Antibody Fv design against a LexA repressor DNA-binding domain-containing protein

The target is the LexA repressor DNA-binding domain-containing protein from Halobacteriovorax sp.

Target sequence: MLSIYQEERLKEKKTYPKMREIGVFIRKFSREHGYAPSYRDLQDGCDISSTSVVQFYLNKMRGEGLLFYANGVSRTVRLTDDGKRIFNV

Starting Fv, numbered sequentially along each chain (H: heavy, L: light; target residues have no prefix): VH: QVQLVQSGAEVKKPGASVKVSCKASGYTFTTSSVHWVRQAPGQGLEWIGKIILRSGGTHFNQKFEDRATLTVDRSTSTVYMELSSLRSEDTAVYYCAKGKNVFRFYWGQGTTVTVSS VL: DIQMTQSPSSLSASVGDRVTITCRTSGNIYKDLAWYQQKPGKAPKLLIYNANNLEDAVPSRFSGSGSGTDYTLTISSLQPEDFATYYCQHHGVYYLTFGGGTKVEIK

The predicted pose of the binder on its target:
Amino acid sequence: MLSIYQEERLKEKKTYPKMREIGVFIRKFSREHGYAPSYRDLQDGCDISSTSVVQFYLNKMRGEGLLFYANGVSRTVRLTDDGKRIFNV
Amino acid sequence: QVQLVQSGAEVKKPGASVKVSCKASGYTFTTSSVHWVRQAPGQGLEWIGKIILRSGGTHFNQKFEDRATLTVDRSTSTVYMELSSLRSEDTAVYYCAKGKNVFRFYWGQGTTVTVSS
Amino acid sequence: DIQMTQSPSSLSASVGDRVTITCRTSGNIYKDLAWYQQKPGKAPKLLIYNANNLEDAVPSRFSGSGSGTDYTLTISSLQPEDFATYYCQHHGVYYLTFGGGTKVEIK
């Protein structure tokens, strides 16, 4: 569980606005489809220029405790409870 | 800041086609989607479809799927909506709306299409 | 796809009245709902996103609430400039859908 200080530091990052967009989209996609979005789904849904940039954000969000996914396995991304709470989803 | 400027008003006869343009002013037009929404006189807002600007992929309201075509010209930052086999009930104001983020849109000014004999 | 039922279809109210407009959805949309104001001859103007977030420069007399399948737009003290039609809107992954609209008329 993220501390108040960790959450505040996270929200000050330049990357946070896009992380929030990605988190919101992951949740919406999963609810509508019953399965997780692919990297291409994230690229198209979140206005991301390449799958390399998708990978960058997902790695960063996992490192912050906001989501998890299995390395090398498609459609496994899921928000943590912290991710759901912080993104209000 | 993105502005969306739509083509001018159109008057068409039943059975014809109309092609409405939506031009974005701004530097980043390679990502996001553009939606098309219409409003008949005295009626509510009705979603027609969307085009994904990166791929050209489209999704439509089933009602319009057989008559509507969405295309993009990336060199001019312009999206086109074409509606064929026009009927009088297609008389409406047609809006384009470009995603700003997952929450918000930029809206065009609207294009009036009138279908009458 | 989610279907949206907006009520009432119209209402008349006096300046200073509290006005409440509701939007009911065919399935849980998890607060992924926006409220728009539209005046004659104009494009829709965003008021509220994510059910309860006020858009910048929108007067604080507008507020949104709700969750699950039931959502509400409230105007705490109706002003003459609030004469307009109001729409709820859900943004699905690949689609948009709108409520039928509520026309607010000033008595």

All structures and binding outcomes here are computed predictions, not measurements.

The first step pairs H:G99S with H:N101Y, and predicted affinity falls. In CDR-H3, H:G99 has no stable partner, while H:N101 rests against E21. The variant cannot be placed reliably, so crowding by the larger tyrosine is only a possibility. The starting Fv remains the working design.

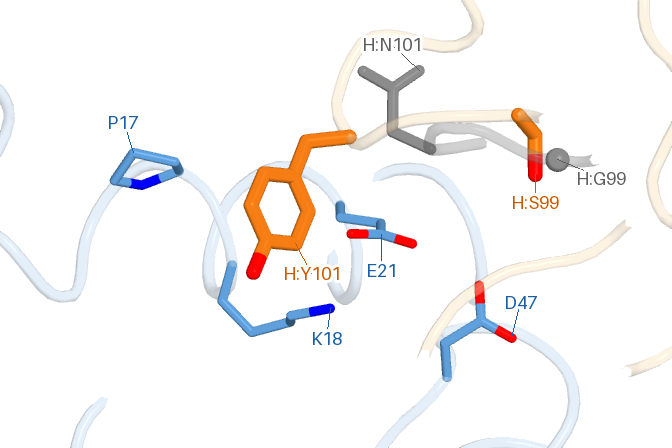
H:N101Y and H:G99S near P17, K18, E21 and D47, with old side chains gray, new ones orange and target residues blue. Each close-up shows one of several predicted models, with close polar atoms joined by dashes; only those that persist from model to model count as bonds in the text.

Combining H:S55H, L:D32E and L:H91Y greatly reduces predicted binding. H:S55 has no regular contact, but L:D32 forms a salt bridge with K28, and L:H91 a backbone hydrogen bond. Larger side chains may disturb the fit around that lysine, although no dependable complex emerges to show it.

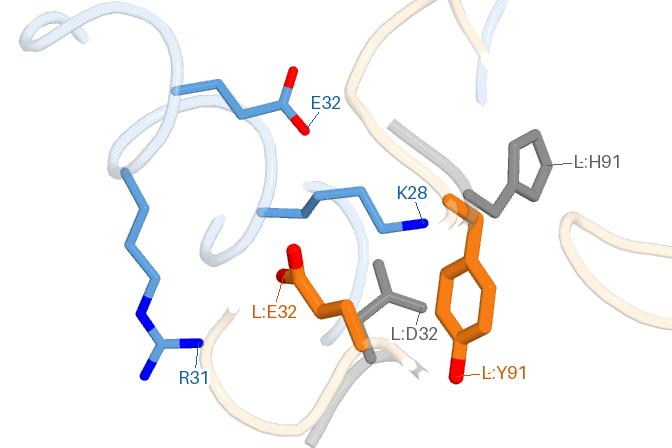
L:D32E and L:H91Y laid onto the earlier pose, beside K28, R31 and E32.

Under H:G99T and L:Y94T, the modelled interaction is favoured. In CDR-L3, a tyrosine lying against target H33 gives way to a threonine that hydrogen-bonds with E32, and neighbouring L:Y95 settles against E32 too. H:T99 has no stable contact, which points to the light chain without isolating its effect. Both mutations enter the working design.

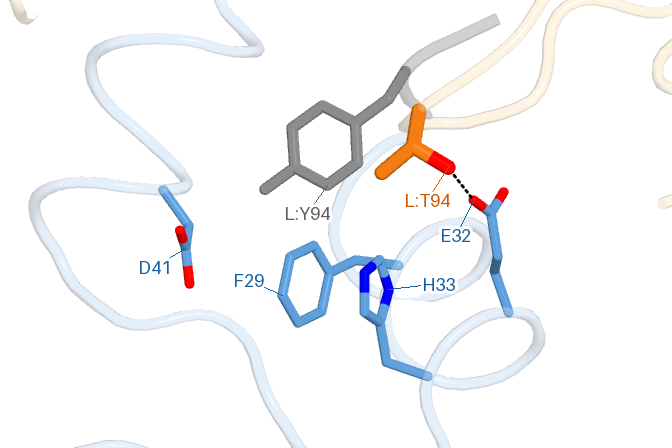
L:Y94T with target F29, E32, H33 and D41.

With L:Y30L and L:Y95L, predicted affinity falls sharply. Leucine at L:30 in CDR-L1 still meets R31, but L:95 loses its hold on E32. The broad tyrosine rings may cover these long charged side chains better than leucine can.

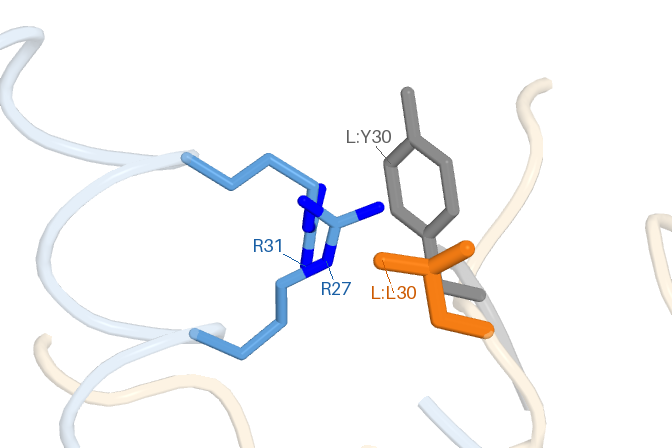
L:Y30L beside R27 and R31.

The effect of H:T31A with H:N101R is a large reduction in predicted binding. Alanine removes the CDR-H1 hydroxyl at a position that hydrogen-bonds to D47. Arginine could in principle pair with E21, but may be too long for the asparagine's place. The variant's placement is too uncertain to separate these explanations.

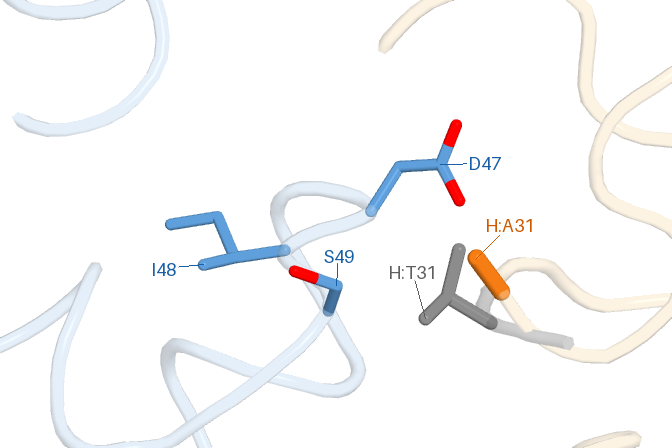
H:T31A beside D47, I48 and S49.

Under L:Y30Q and L:V93A, the computed interaction is disfavoured. Glutamine keeps the contact with R31. L:V93 nestles among target F25, K28, F29, E32 and H33; alanine retains the backbone hydrogen bond but no longer packs against the last two. This patch is probably underfilled, and a new hydrogen bond from L:K31 to N88 does not compensate.

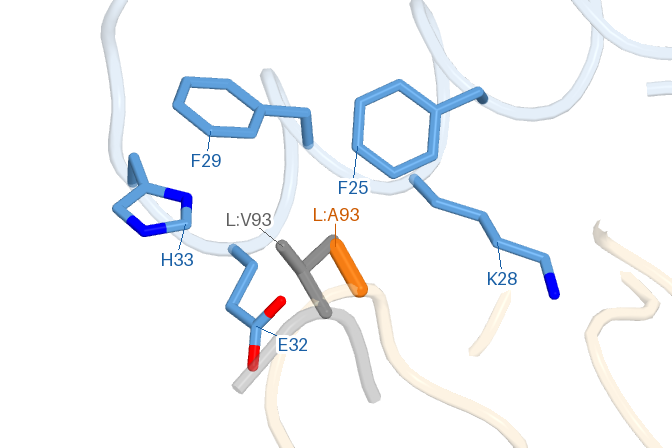
L:V93A among target F25, K28, F29, E32 and H33.

With H:R54K, H:V102F and L:Y30D, expected affinity drops steeply. The binder shifts, and H:54 in CDR-H2 trades its D44 salt bridge for a hydrogen bond to the D47 backbone. Where valine fitted against E21, V24 and F25, phenylalanine only grazes V24 and K28, suggesting too much bulk. L:D30 gains a salt bridge with R31, but that does not rescue the combination.

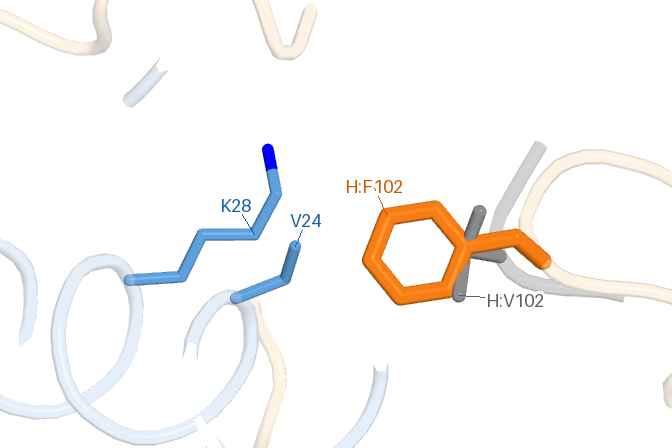
H:V102F near V24 and K28, with the old binder laid onto the new pose.

Pairing H:T31G with H:R54K reduces predicted binding. Glycine gives up the hydrogen bond to D47, and lysine pairs with D47 instead of D44. The pose moves, costing CDR-H3 contacts with E21 and V24. Since both lysine variants shift, arginine's broad charged group may help anchor the binder at D44.

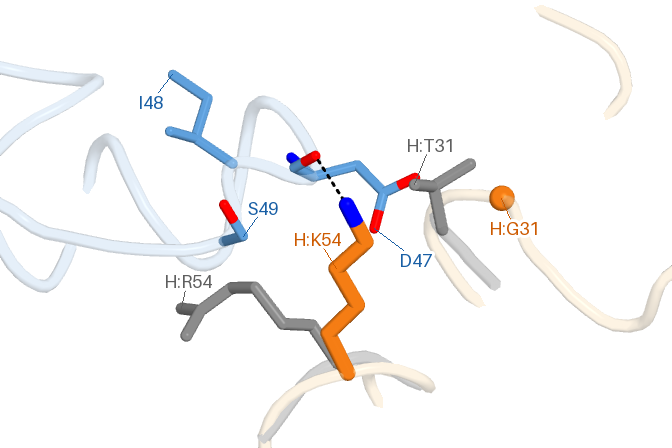
H:R54K and H:T31G near D47, I48 and S49, with the old binder laid onto the new pose.

Under H:S32K, L:G92Y and L:V93W, the modelled interaction is strongly disfavoured. Beforehand, H:S32 lies against D47, L:G92 skims K28 and E32, and L:V93 fills the patch around F25 and F29. Each replacement is much larger, so crowding is plausible, but there is no trustworthy pose to confirm it.

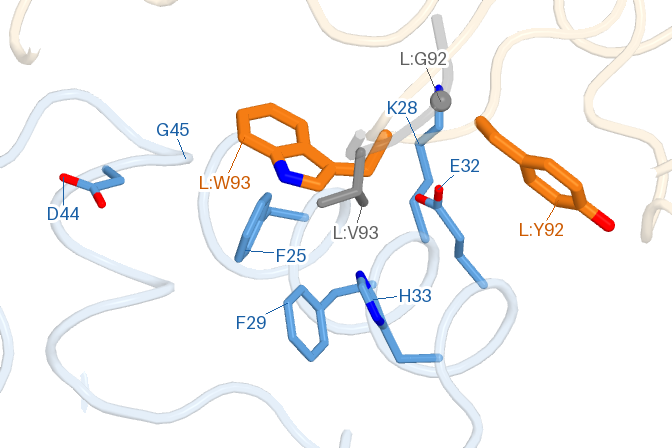
L:V93W and L:G92Y near target F25, K28, F29, E32 and H33.

With H:T31L and L:Y95N, predicted affinity declines. Leucine touches D47 and S49 but cannot supply threonine's hydrogen bond. Asparagine leaves E32, and the hydrogen bonds from L:T94 to E32 also disappear, suggesting that L:Y95 helps position its loop.

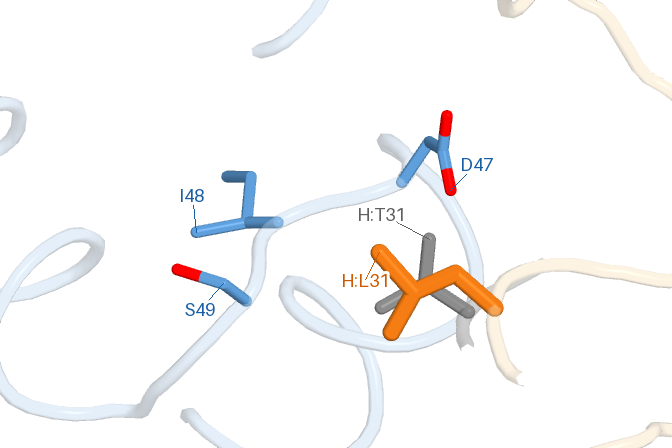
H:T31L beside D47, I48 and S49.

Together, H:N101Y and L:Y95K greatly reduce computed binding. They replace residues resting on E21 and E32, and no reliable complex forms in the model, despite lysine's complementary charge. Tyrosine and arginine at H:101 have both accompanied uncertain poses, hinting at limited room, though neither is tested alone.

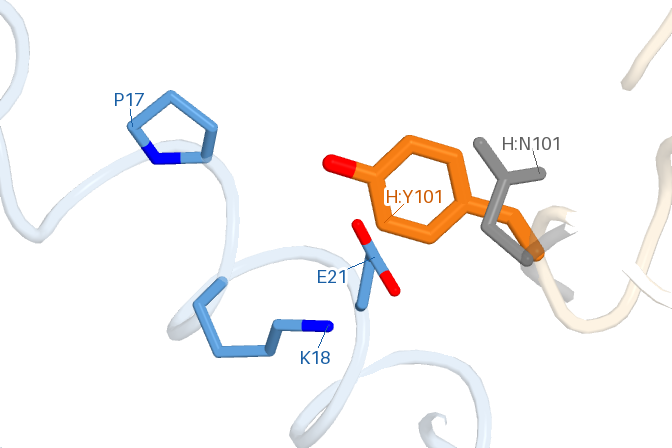
H:N101Y laid onto the earlier pose, near P17, K18 and E21.

Under H:S32G and L:G92S, the predicted interaction is strongly favoured. Serine at L:92 turns a glancing contact into a hydrogen bond with E32. Glycine at H:32 largely withdraws from D47, which gains a salt bridge from H:K98 and a hydrogen bond from H:T99. Removing the side chain may let CDR-H3 reach the carboxylate. H:T31 gains contact with S49 but loses its D47 hydrogen bond, and H:V102 leaves V24 and F25. Both mutations join the working design, with their separate contributions unknown.

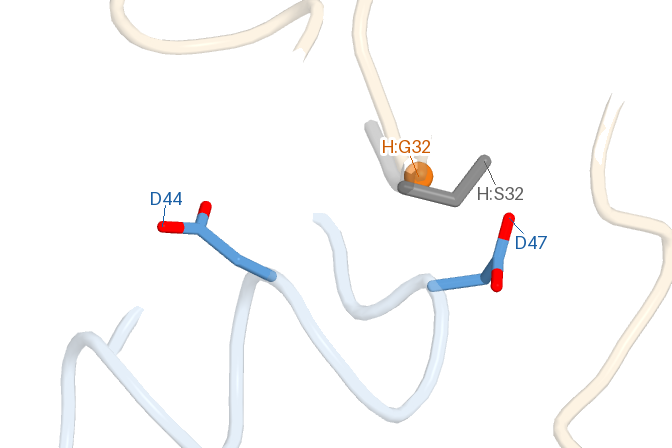
H:S32G beside D44 and D47.

With H:R54D and L:Y30V, expected affinity falls a long way. H:R54 sits near the like-charged R40, but it also bridges to D44, which aspartate would probably repel. Valine offers R31 less surface than tyrosine does. Both readings are inferences, since the variant has no well-defined pose.

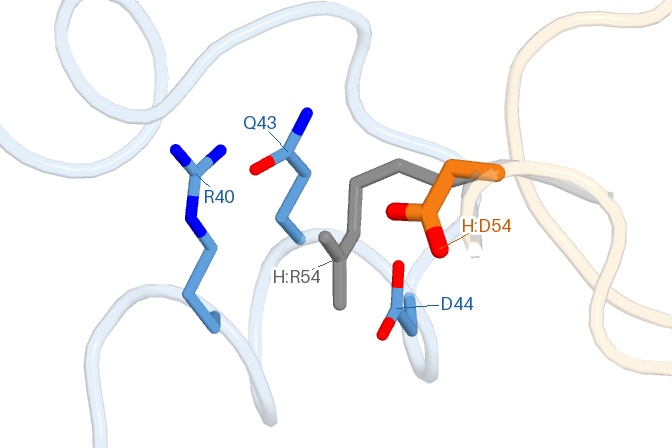
H:R54D laid onto the earlier pose, beside R40, Q43 and D44.

The combination of H:T31R, H:G32R and L:N53Q sharply reduces predicted binding. Both arginines replace small residues near D47 and form salt bridges with it, and H:R32 also reaches E21. However, H:R32 approaches the positive K18, the binder shifts, and H:R54 abandons D44. L:53 also loses its hydrogen bond to R20. The new charge pairs apparently cannot repay the disruption.

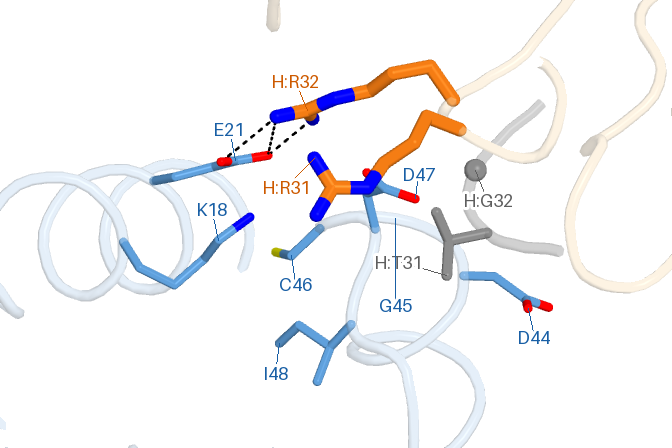
H:G32R and H:T31R near K18, E21, D44 and D47.

Under H:I52T, L:N50D and L:H91R, the modelled interaction is favoured. In CDR-L2, aspartate converts a marginal contact with R20 into a salt bridge, while H:F103 and L:N53 lose their contacts with that arginine. H:T52 still lies against D44, and L:R91 keeps the backbone hydrogen bond with K28. The new charge pair is the likeliest contributor, though it is not isolated. All three mutations are carried forward.

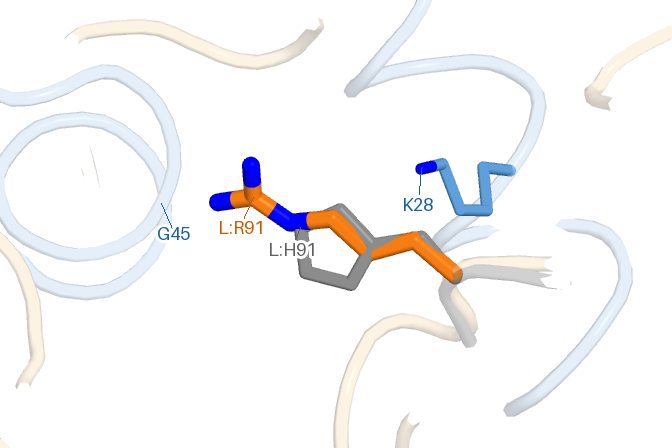
L:H91R beside K28 and G45.

With H:V102W and H:F103Y, predicted affinity drops greatly. Tryptophan keeps E21 and exchanges C46 for F25 and K28. Tyrosine swaps nonpolar packing against V24 for a hydrogen bond to R20, and H:N101 comes away from E21. The added bulk may strain CDR-H3, but the contacts alone do not explain so large a loss.

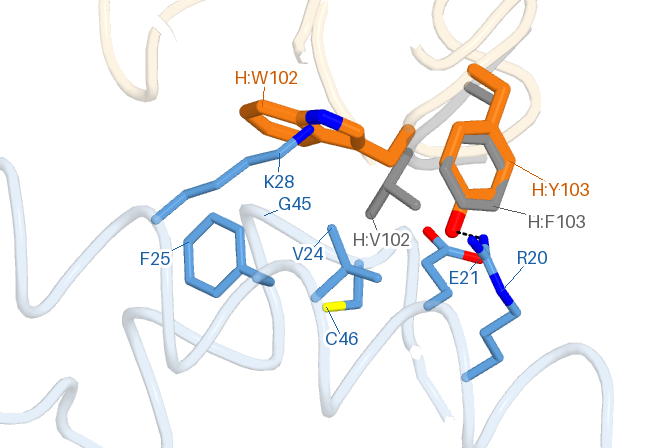
H:V102W and H:F103Y near R20, E21, V24, F25, K28 and C46.

Introducing H:T99A and L:D50S reduces computed binding. Alanine cannot keep threonine's hydrogen bond to D47, and the H:K98 salt bridge goes too. Neutral serine loses the salt bridge with R20, although H:F103 regains contact there. This supports a role for these polar pairings without showing which matters more.

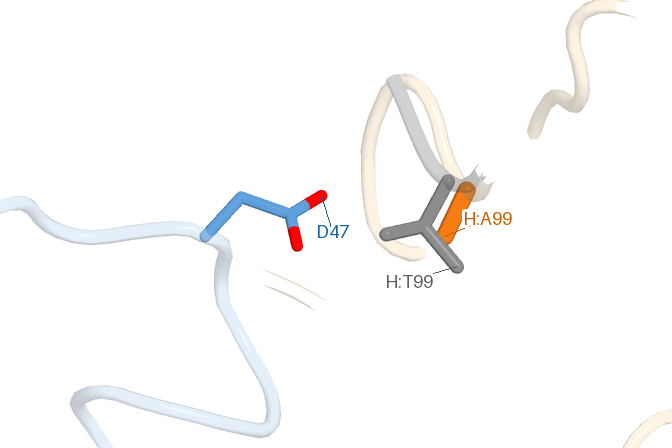
H:T99A beside D47.

The best design carries H:S32G, H:I52T, H:G99T, L:N50D, L:H91R, L:G92S and L:Y94T. Its interface is modelled with confidence, and its predicted binding is far better than that of the starting Fv.

Final sequence: VH: QVQLVQSGAEVKKPGASVKVSCKASGYTFTTGSVHWVRQAPGQGLEWIGKITLRSGGTHFNQKFEDRATLTVDRSTSTVYMELSSLRSEDTAVYYCAKTKNVFRFYWGQGTTVTVSS VL: DIQMTQSPSSLSASVGDRVTITCRTSGNIYKDLAWYQQKPGKAPKLLIYDANNLEDAVPSRFSGSGSGTDYTLTISSLQPEDFATYYCQHRSVTYLTFGGGTKVEIK

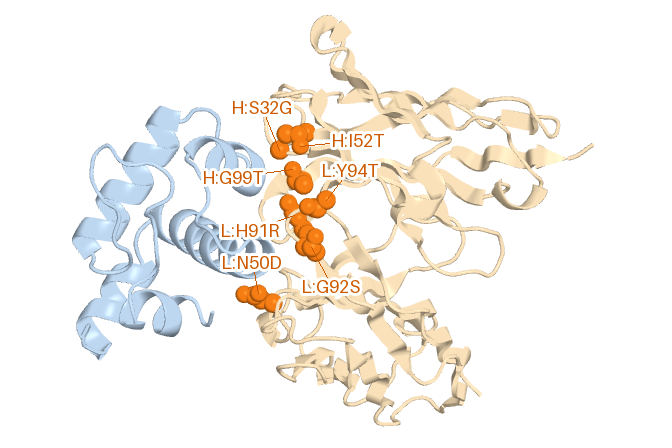
The final complex, with the target pale blue, the binder pale orange and side chains that differ from the start as orange spheres.

The predictions favour a binder that matches this target's charges without crowding it. On the acidic side, that means arginine at H:54 for D44, and lysine at H:98 with threonine at H:99 for D47, alongside threonine at H:31 and glycine at H:32. On the basic side, aspartates at L:32 and L:50 meet K28 and R20. Packing is best served by valine at L:93 against the F25 and F29 patch, tyrosine at L:30 against R31, and H:N101, H:V102 and H:F103 across E21, C46 and V24. Small hydroxyl residues at L:92 and L:94 accompany predicted gains, and tyrosine is worth keeping at L:95, although their E32 contacts are not among those evident in the final model.

The predictions argue against replacing H:R54, removing the partners of D47 and R20, shrinking L:V93, or placing bulky residues at H:31, H:32, H:101, H:102, L:92 and L:93. Because every step combines mutations, these preferences are inferred from groups of changes. An extra salt bridge is not enough when the binder shifts and gives up its established contacts.